# An antibody Fv against the helical face of BolA-like protein 3

The target is an arthropod BolA-like protein 3.

Target sequence: MLTIVLKNFVLLFQLWRNSYHVFRSVSQITTKPETRISDILRREFPKATEIVVNDISGGCGAMFEIHLKAEEFNGLNTVKQHMKVNDVLKNEIKDMHGIRIYTQPVVPSK

The site comprises a short loop, Gly75 to Asn77, and the helical stretch that follows it, Thr78 to Lys90. Three lysines (Lys80, Lys84 and Lys90) make this surface largely basic, while Val79 and Met83 offer hydrophobic contact and Asp87 supplies a negative charge.

Starting Fv: VH: EVQLVESGGGLVQPGGSLRLSCAASGFTISDDLLHWVRQAPGKGLEWVAVIYPRVSVTAYADSVKGRFTISADTSKNTAYLQMNSLRAEDTAVYYCARDRLNSNTLFDYWGQGTLVTVSS VL: DIQMTQSPSSLSASVGDRVTITCRASQDTGNNLAWYQQKPGKAPKLLIYSGSKLHSGVPSRFSGSGSGTDFTLTISSLQPEDFATYYCQQWRNTSVTFGQGTKVEIK

In silico complex, binder last:
Amino acid sequence: MLTIVLKNFVLLFQLWRNSYHVFRSVSQITTKPETRISDILRREFPKATEIVVNDISGGCGAMFEIHLKAEEFNGLNTVKQHMKVNDVLKNEIKDMHGIRIYTQPVVPSK
Amino acid sequence: EVQLVESGGGLVQPGGSLRLSCAASGFTISDDLLHWVRQAPGKGLEWVAVIYPRVSVTAYADSVKGRFTISADTSKNTAYLQMNSLRAEDTAVYYCARDRLNSNTLFDYWGQGTLVTVSS
Amino acid sequence: DIQMTQSPSSLSASVGDRVTITCRASQDTGNNLAWYQQKPGKAPKLLIYSGSKLHSGVPSRFSGSGSGTDFTLTISSLQPEDFATYYCQQWRNTSVTFGQGTKVEIK
Repeated sequence: MLTIVLKNFVLLFQLWRNSYHVFRSVSQITTKPETRISDILRREFPKATEIVVNDISGGCGAMFEIHLKAEEFNGLNTVKQHMKVNDVLKNEIKDMHGIRIYTQPVVPSK
Repeated sequence: EVQLVESGGGLVQPGGSLRLSCAASGFTISDDLLHWVRQAPGKGLEWVAVIYPRVSVTAYADSVKGRFTISADTSKNTAYLQMNSLRAEDTAVYYCARDRLNSNTLFDYWGQGTLVTVSS
Repeated sequence: DIQMTQSPSSLSASVGDRVTITCRASQDTGNNLAWYQQKPGKAPKLLIYSGSKLHSGVPSRFSGSGSGTDFTLTISSLQPEDFATYYCQQWRNTSVTFGQGTKVEIK
């Protein structure tokens, strides 16, 4: 069933030993966390030139490493860059055990 | 016009507690960073803490970690410094300072300061 | 932490003198450096940011130069209102640190 998840299909990763059969046509809920985080970053940093999101918890969705190079960081220190990423991802960070953030400004040509 | 007004300073015994307030006007504190900086009598400036109120992200100087807590109430446009387990070396004028999130000006506006004296 | 060392700790100068104050960082600041002026009983006032940029309303006799670890504040022709204590400050990452200050006094 492509379209049915009520205990979320995400629970099926964890529960192949347990028989939960809850499906709905809410396929967006089953989007990989890396893709969802990437999409948020691309939307909120439209001048980003590099966006890399890796699950560093072995696919468990508990810990992520983020690399973000964006013009929105030009002229800002590292702490301010990280504070902006935290703000953008505040709802996603709540569900994580940890996050590593690497940011870099884009130095404009001349 | 941007203004920062500190309050809540006073005389307190070692081991005591005190809460400082920084009332901001002329800007919305949730858009920017607020810092506390202290200056012991006749001494230089020492950074204490920072908050980004929108998401309550904070950082502290090692000298105050575990004892001081920076916080904000965006509905009152006010930041706070809760100081616990006070020591004589915490005696200082405490300033709050604005630091714009989207600029590298660092501390572009400061309050007048409030004096904290820790003495037996 | 990045430690900031100012030189000199104090100086005596006359109105009209060129004054130079240096600030050395223990590590690269990435040009995340500001200069402040403080008069007795008053809060500090921002003069220079990003190592060399003049803050709005600051007289053009103030200038900042340098990069990385070595920075200089210059007052090209000292005025009576410039007798004060000057601080450099960095905030590249983790924590903010200030130089110990330079007191500029009337000769």

Binder residues carry the prefix H: or L: for the heavy or light chain, and target residues carry none. Numbering is sequential along each chain. All structures and binding effects described here are model predictions, and experiments might show otherwise. Each design is made from and compared with the template, the best design up to that point, which is initially the starting Fv.

## The helix and its contacts with CDR-L3 and the heavy chain

After L:W91L, the binder is predicted to show a large loss in affinity relative to the template. L:Trp91, in CDR-L3, lies against Val79 and makes a backbone hydrogen bond to Asn77. With leucine, the Fv cannot be placed reliably on the target. Since leucine has the same backbone groups, the loss probably stems from removing the broad indole ring.

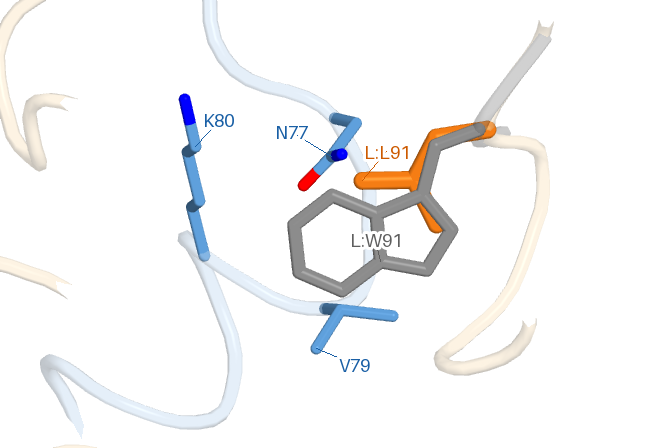
L:W91L laid onto the template's pose near Asn77, Val79 and Lys80, with the old side chain in gray, the new one in orange and target residues in blue. Each close-up shows one of several predicted models, with close polar atoms joined by dashes; the text counts only contacts that most of the models share.

Following H:V55L, the binder is expected to bind about as tightly as the template. H:Val55, in CDR-H2, rests against Asp87 and Lys90, and the longer leucine also reaches Asn86. Meanwhile H:Leu33 loses contact with Met83, which may offset the gain. The template keeps its valine.

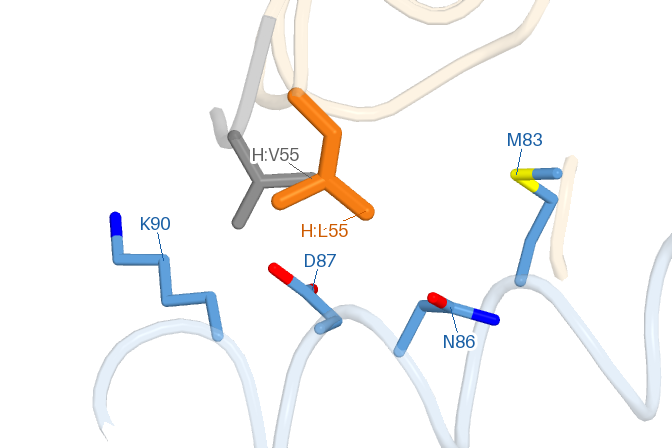
H:V55L beside Met83, Asn86, Asp87 and Lys90.

In the H:L101T variant, the modelled hold on the target is weaker. H:Leu101, in CDR-H3, lies against Lys80 and Lys84, whose long aliphatic stems suit a hydrophobic partner. Threonine only grazes Leu76 and Lys80, and H:Val57 parts from Met83. The new side chain appears too short and polar to cover the lysines.

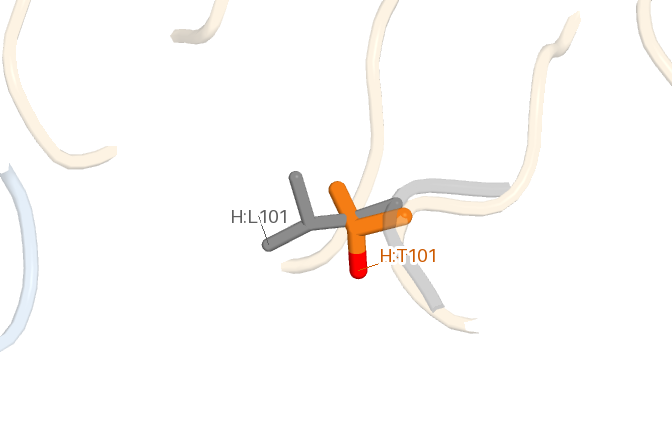
H:L101T, with the template laid onto the new pose and no target residue near enough to draw.

L:W91N, compared with the template, is predicted to reduce affinity sharply. Again, no dependable pose takes the place of the tryptophan's contacts with Asn77 and Val79. That a polar and an aliphatic replacement fare alike suggests a need for the ring's size and shape, perhaps also to support the loop.

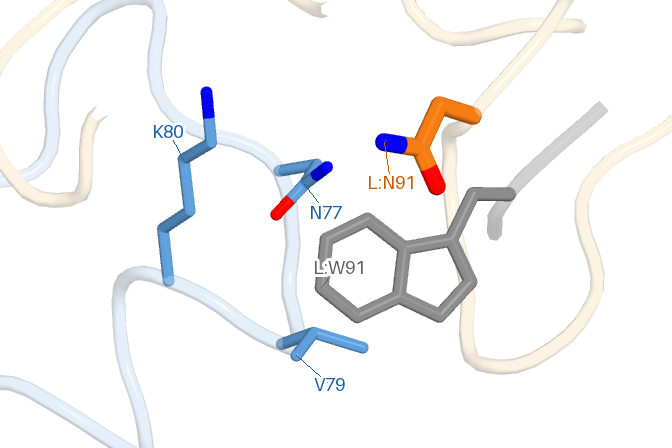
L:W91N near Asn77, Val79 and Lys80.

The H:S103N variant is expected to show binding on par with the template and is not retained. This CDR-H3 position bonds to Lys80 through its backbone, which asparagine does equally well. Its neighbour H:Asn104 gains contact with Leu76 and a hydrogen bond to the Asn77 backbone, while H:Val57 loses Met83, with no evident net benefit.

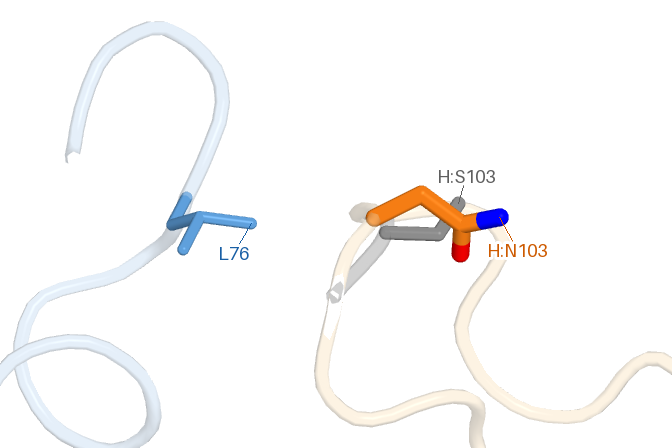
H:S103N near Leu76, with the template laid onto the new pose.

The L:R92N variant is predicted to bind about as well as the template, which stays unchanged. Arginine and asparagine at this CDR-L3 position both form a hydrogen bond from main chain to main chain with Thr78. Such a bond needs no particular side chain, which plausibly explains the tolerance.

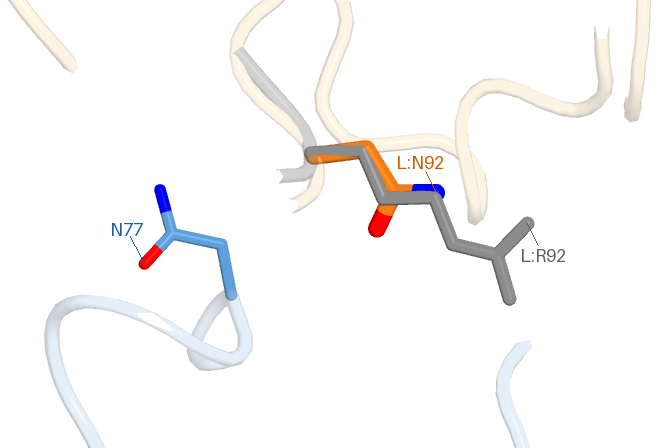
L:R92N near Asn77, with the template laid onto the new pose.

After H:Y52S, the binder shows a computed loss in affinity. H:Tyr52, in CDR-H2, covers Met83 and Asp87 and forms a hydrogen bond to the aspartate, whereas serine keeps only the Met83 contact. The pose shifts: H:Val55 and H:Leu101 move onto Met83, but H:Val55 leaves Lys90, and both H:Leu33 and H:Leu101 leave Lys80. A hydroxyl apparently needs the reach of the ring to be useful here.

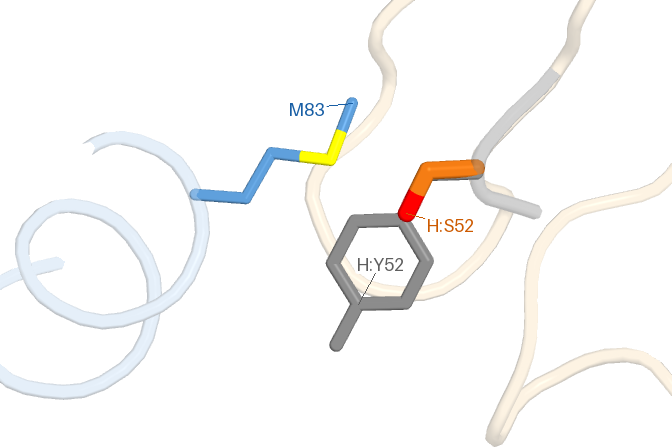
H:Y52S beside Met83, with the template laid onto the new pose.

## The target loop and the margins of the helix

Following L:N32Y/L:R92Q, the binder is expected to bind about as tightly as the template. L:Asn32, in CDR-L1, touches only Asn77, and tyrosine adds contact with Leu76 and a hydrogen bond to its backbone. L:Gln92, however, loses the main-chain bond to Thr78 and merely brushes that residue and Asn77. The effects may cancel, though they cannot be separated, and neither substitution is kept.

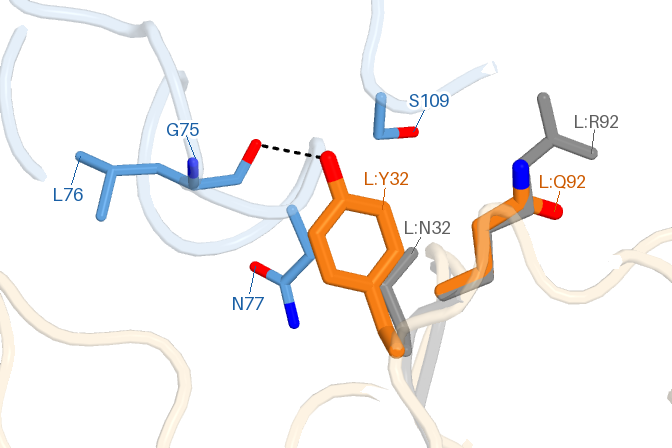
L:N32Y/L:R92Q near Gly75, Leu76, Asn77 and Ser109, with the template laid onto the new pose.

In the H:V55K variant, the predicted hold on the target is far weaker. Where valine sits against Asp87 and Lys90, lysine yields no reliable pose. Although it could in principle pair with Asp87, it would add positive charge beside Lys90 and the binder's own H:Arg54, so repulsion is a plausible cause.

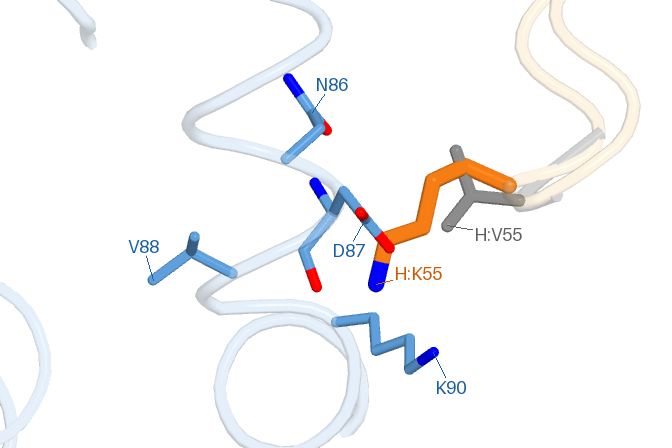
H:V55K laid onto the template's pose near Asn86, Asp87, Val88 and Lys90.

H:N102Y, compared with the template, is predicted to reduce affinity. H:Asn102, in CDR-H3, forms a hydrogen bond with Lys84, while tyrosine simply leans on it. H:Leu101 exchanges Lys84 for Met83, and H:Val55 loses Asp87. A compact polar partner seems to suit this lysine better than a bulky ring.

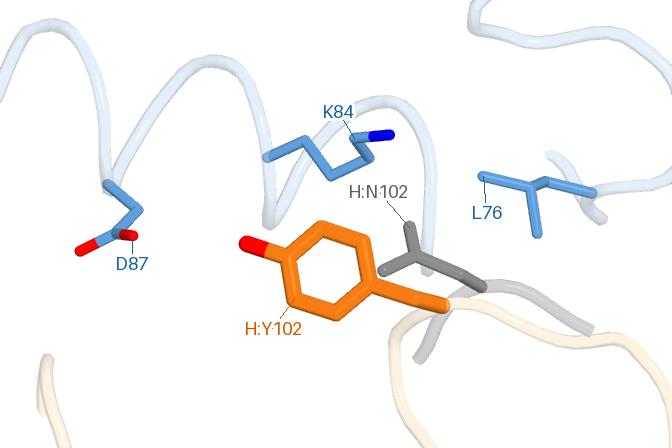
H:N102Y near Leu76, Lys84 and Asp87.

The L:R92E variant is expected to show stronger binding and becomes the template. The pose shifts, and the main-chain bond to Thr78 gives way to a hydrogen bond from the glutamate side chain. Because removing the positive charge with asparagine makes no difference, the benefit probably comes from the carboxylate, a good acceptor whose charge also complements this basic site.

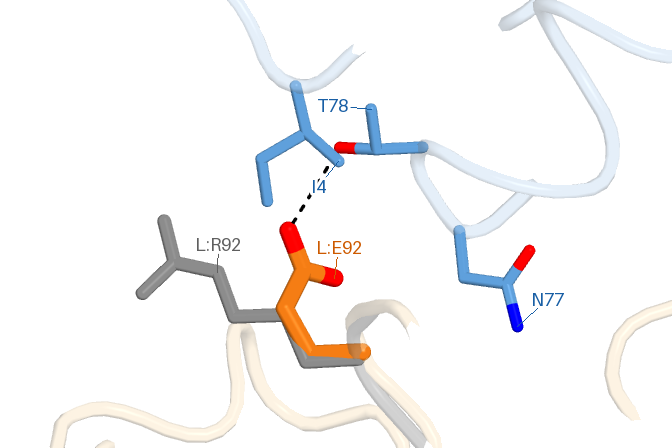
L:R92E near Ile4, Asn77 and Thr78, with the previous binder laid onto the new pose.

The L:N32H variant is predicted to bind more avidly than this template and is carried forward with L:Glu92. Histidine keeps the asparagine's contact with Asn77, extends to Leu76 and forms a hydrogen bond with Ser109, near the target's C terminus. L:Asn31 also meets Lys110. A small polar ring thus appears to cover more of the target loop while remaining able to bond.

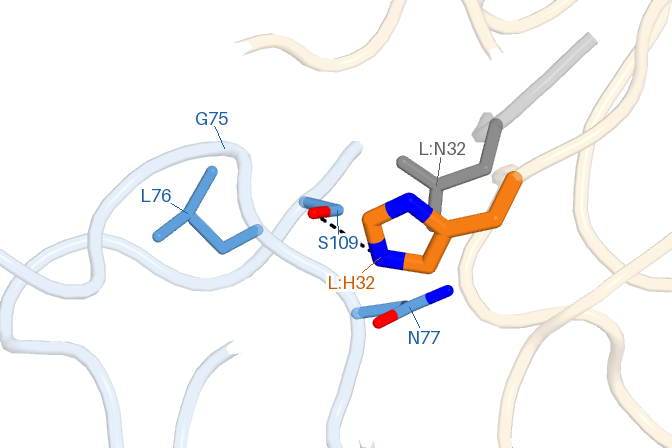
L:N32H near Gly75, Leu76, Asn77 and Ser109.

## The helical face from Thr78 to Lys90

After H:L101E, the binder is predicted to lose affinity relative to the template. Glutamate gives up the leucine's packing against Lys80 and Lys84, forms no salt bridge with either, and lies near the like-charged Asp87. H:Arg54 gains packing against Asp87, but H:Tyr52 loses both its bond and its contact there, and H:Leu33 leaves Lys80. The immediate neighbours of a charge seem to matter more than the overall charge of the site.

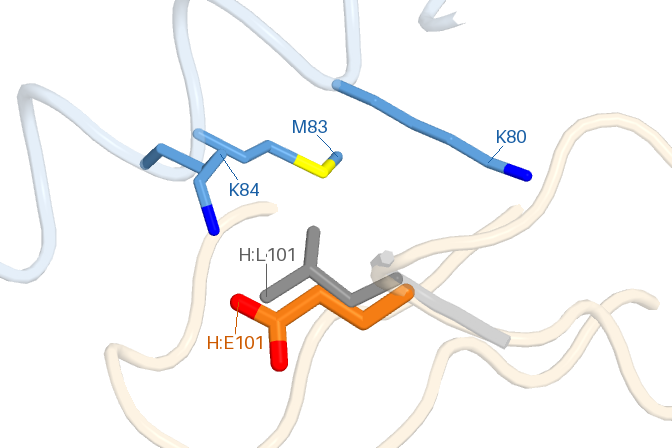
H:L101E beside Lys80, Met83 and Lys84.

Following L:E92A, the binder is expected to bind less tightly. In the current template, L:Glu92 holds Thr78 through both its side chain and its backbone. Alanine makes neither bond and only skims Asn77 and Thr78. New packing of L:His32 against Ser109 does not make up the difference, which supports a direct role for the carboxylate.

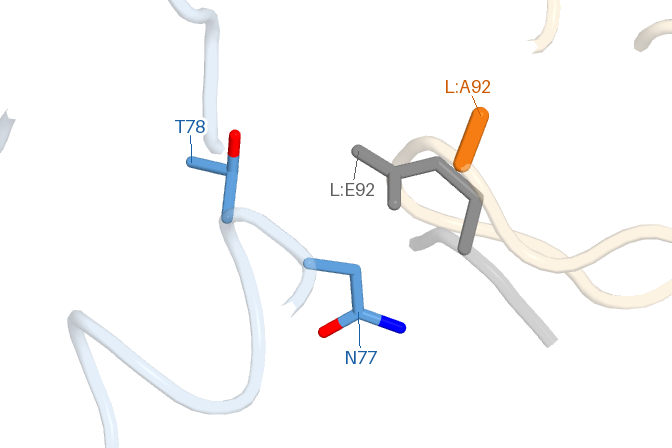
L:E92A beside Asn77 and Thr78.

In the H:V55Y variant, the modelled hold on the target is far weaker. Tyrosine retains the valine's contact with Lys90 and reaches Asn86 but loses Asp87, and H:Val57 comes away from Met83. The ring may be too bulky, although these modest contact changes do not fully explain so large a loss.

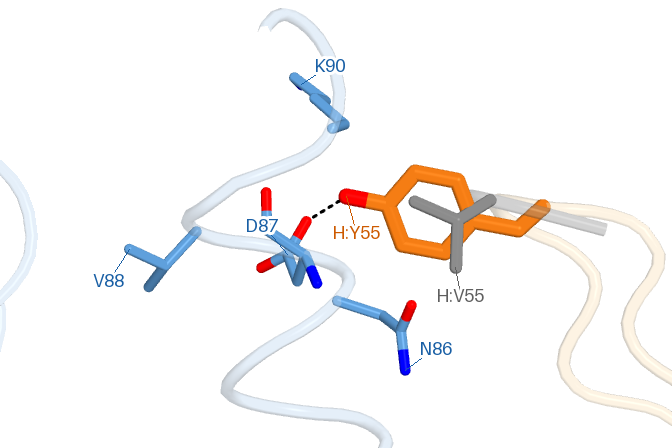
H:V55Y near Asn86, Asp87, Val88 and Lys90.

H:V55L/H:N104G, compared with the template, is predicted to enhance affinity, and both substitutions are kept. Leucine again adds Asn86 to the contacts with Asp87 and Lys90. In CDR-H3, H:Asn104 only grazes Gly75, and glycine makes similarly faint contact with Gly75, Leu76 and Lys80. Met83 gains H:Leu101 as a partner and loses H:Leu33. Glycine may let the loop settle differently, but H:V55L alone is neutral on an earlier template and H:N104G is untested alone, so the gain belongs to the pair.

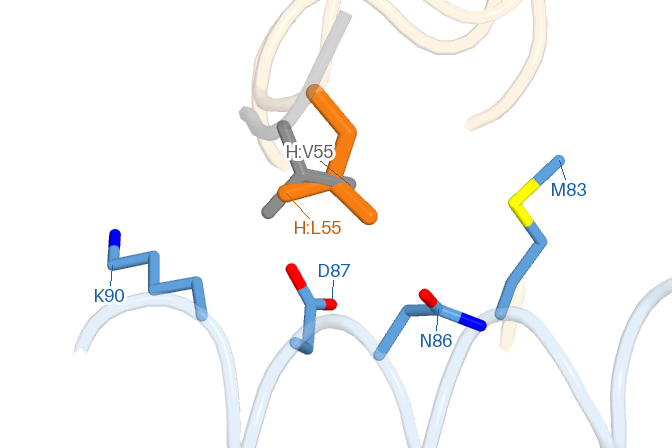
H:V55L in the double substitution, beside Met83, Asn86, Asp87 and Lys90.

The H:T105I variant is expected to show weaker binding than the new template. H:Thr105, in CDR-H3, has no persistent target contact. Isoleucine brings a backbone hydrogen bond to Lys80, and L:Asn31 touches Ser109 and bonds to its backbone, but H:Leu101 loses Lys84. The substitution may reshape the loop at a cost that the added bonds do not repay.

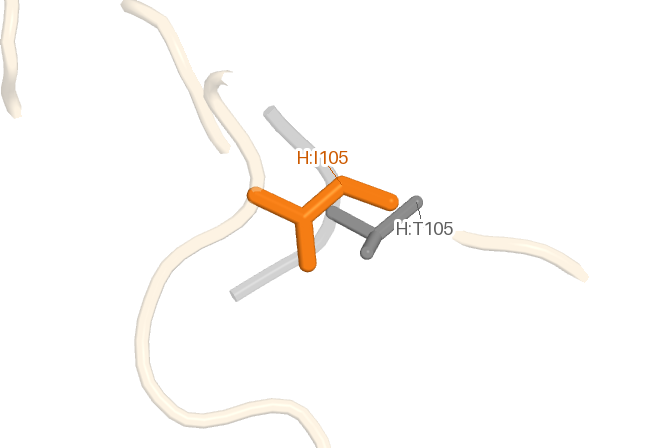
H:T105I, with no target residue near enough to draw.

## The assembled interface

The best design is H:V55L/H:N104G/L:N32H/L:R92E. It is predicted to bind far better than the starting Fv, and its interface is modelled with confidence.

Final Fv: VH: EVQLVESGGGLVQPGGSLRLSCAASGFTISDDLLHWVRQAPGKGLEWVAVIYPRLSVTAYADSVKGRFTISADTSKNTAYLQMNSLRAEDTAVYYCARDRLNSGTLFDYWGQGTLVTVSS VL: DIQMTQSPSSLSASVGDRVTITCRASQDTGNHLAWYQQKPGKAPKLLIYSGSKLHSGVPSRFSGSGSGTDFTLTISSLQPEDFATYYCQQWENTSVTFGQGTKVEIK

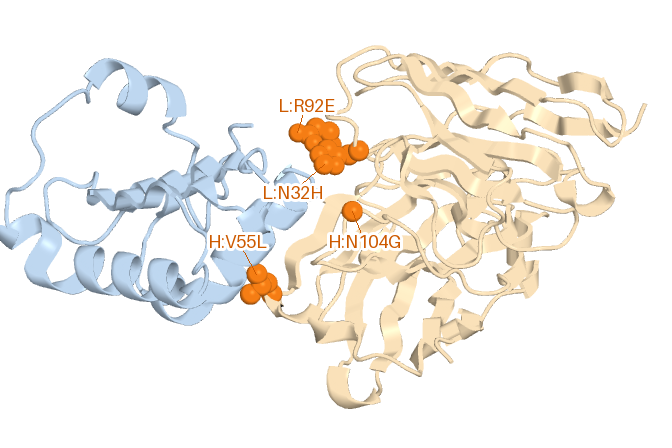
The final complex, with the target in pale blue, the binder in pale orange and side chains that differ from the start as orange spheres.

The predictions favor a heavy chain that meets the helix with both hydrophobic packing and well-placed polar groups. Lys80 is held by H:Leu33 and H:Leu101, a salt bridge from H:Asp99, and backbone bonds from H:Arg100 and H:Ser103. H:Leu101 also covers Met83 and Lys84, and H:Asn102 supplies an amide for the latter. H:Tyr52 joins H:Val57 on Met83 and the salt-bridging H:Arg54 on Asp87. Position H:55 suits a medium aliphatic side chain, with leucine favored in combination with H:Gly104.

On the light chain, they favor tryptophan at L:91 against Val79, glutamate at L:92 to bond with Thr78, and histidine at L:32 over Leu76 and Asn77. They argue against shrinking L:Trp91, H:Tyr52 or L:Glu92, placing lysine or tyrosine at H:55, making H:101 polar or acidic, and adding hydrophobic bulk at H:102 or H:105.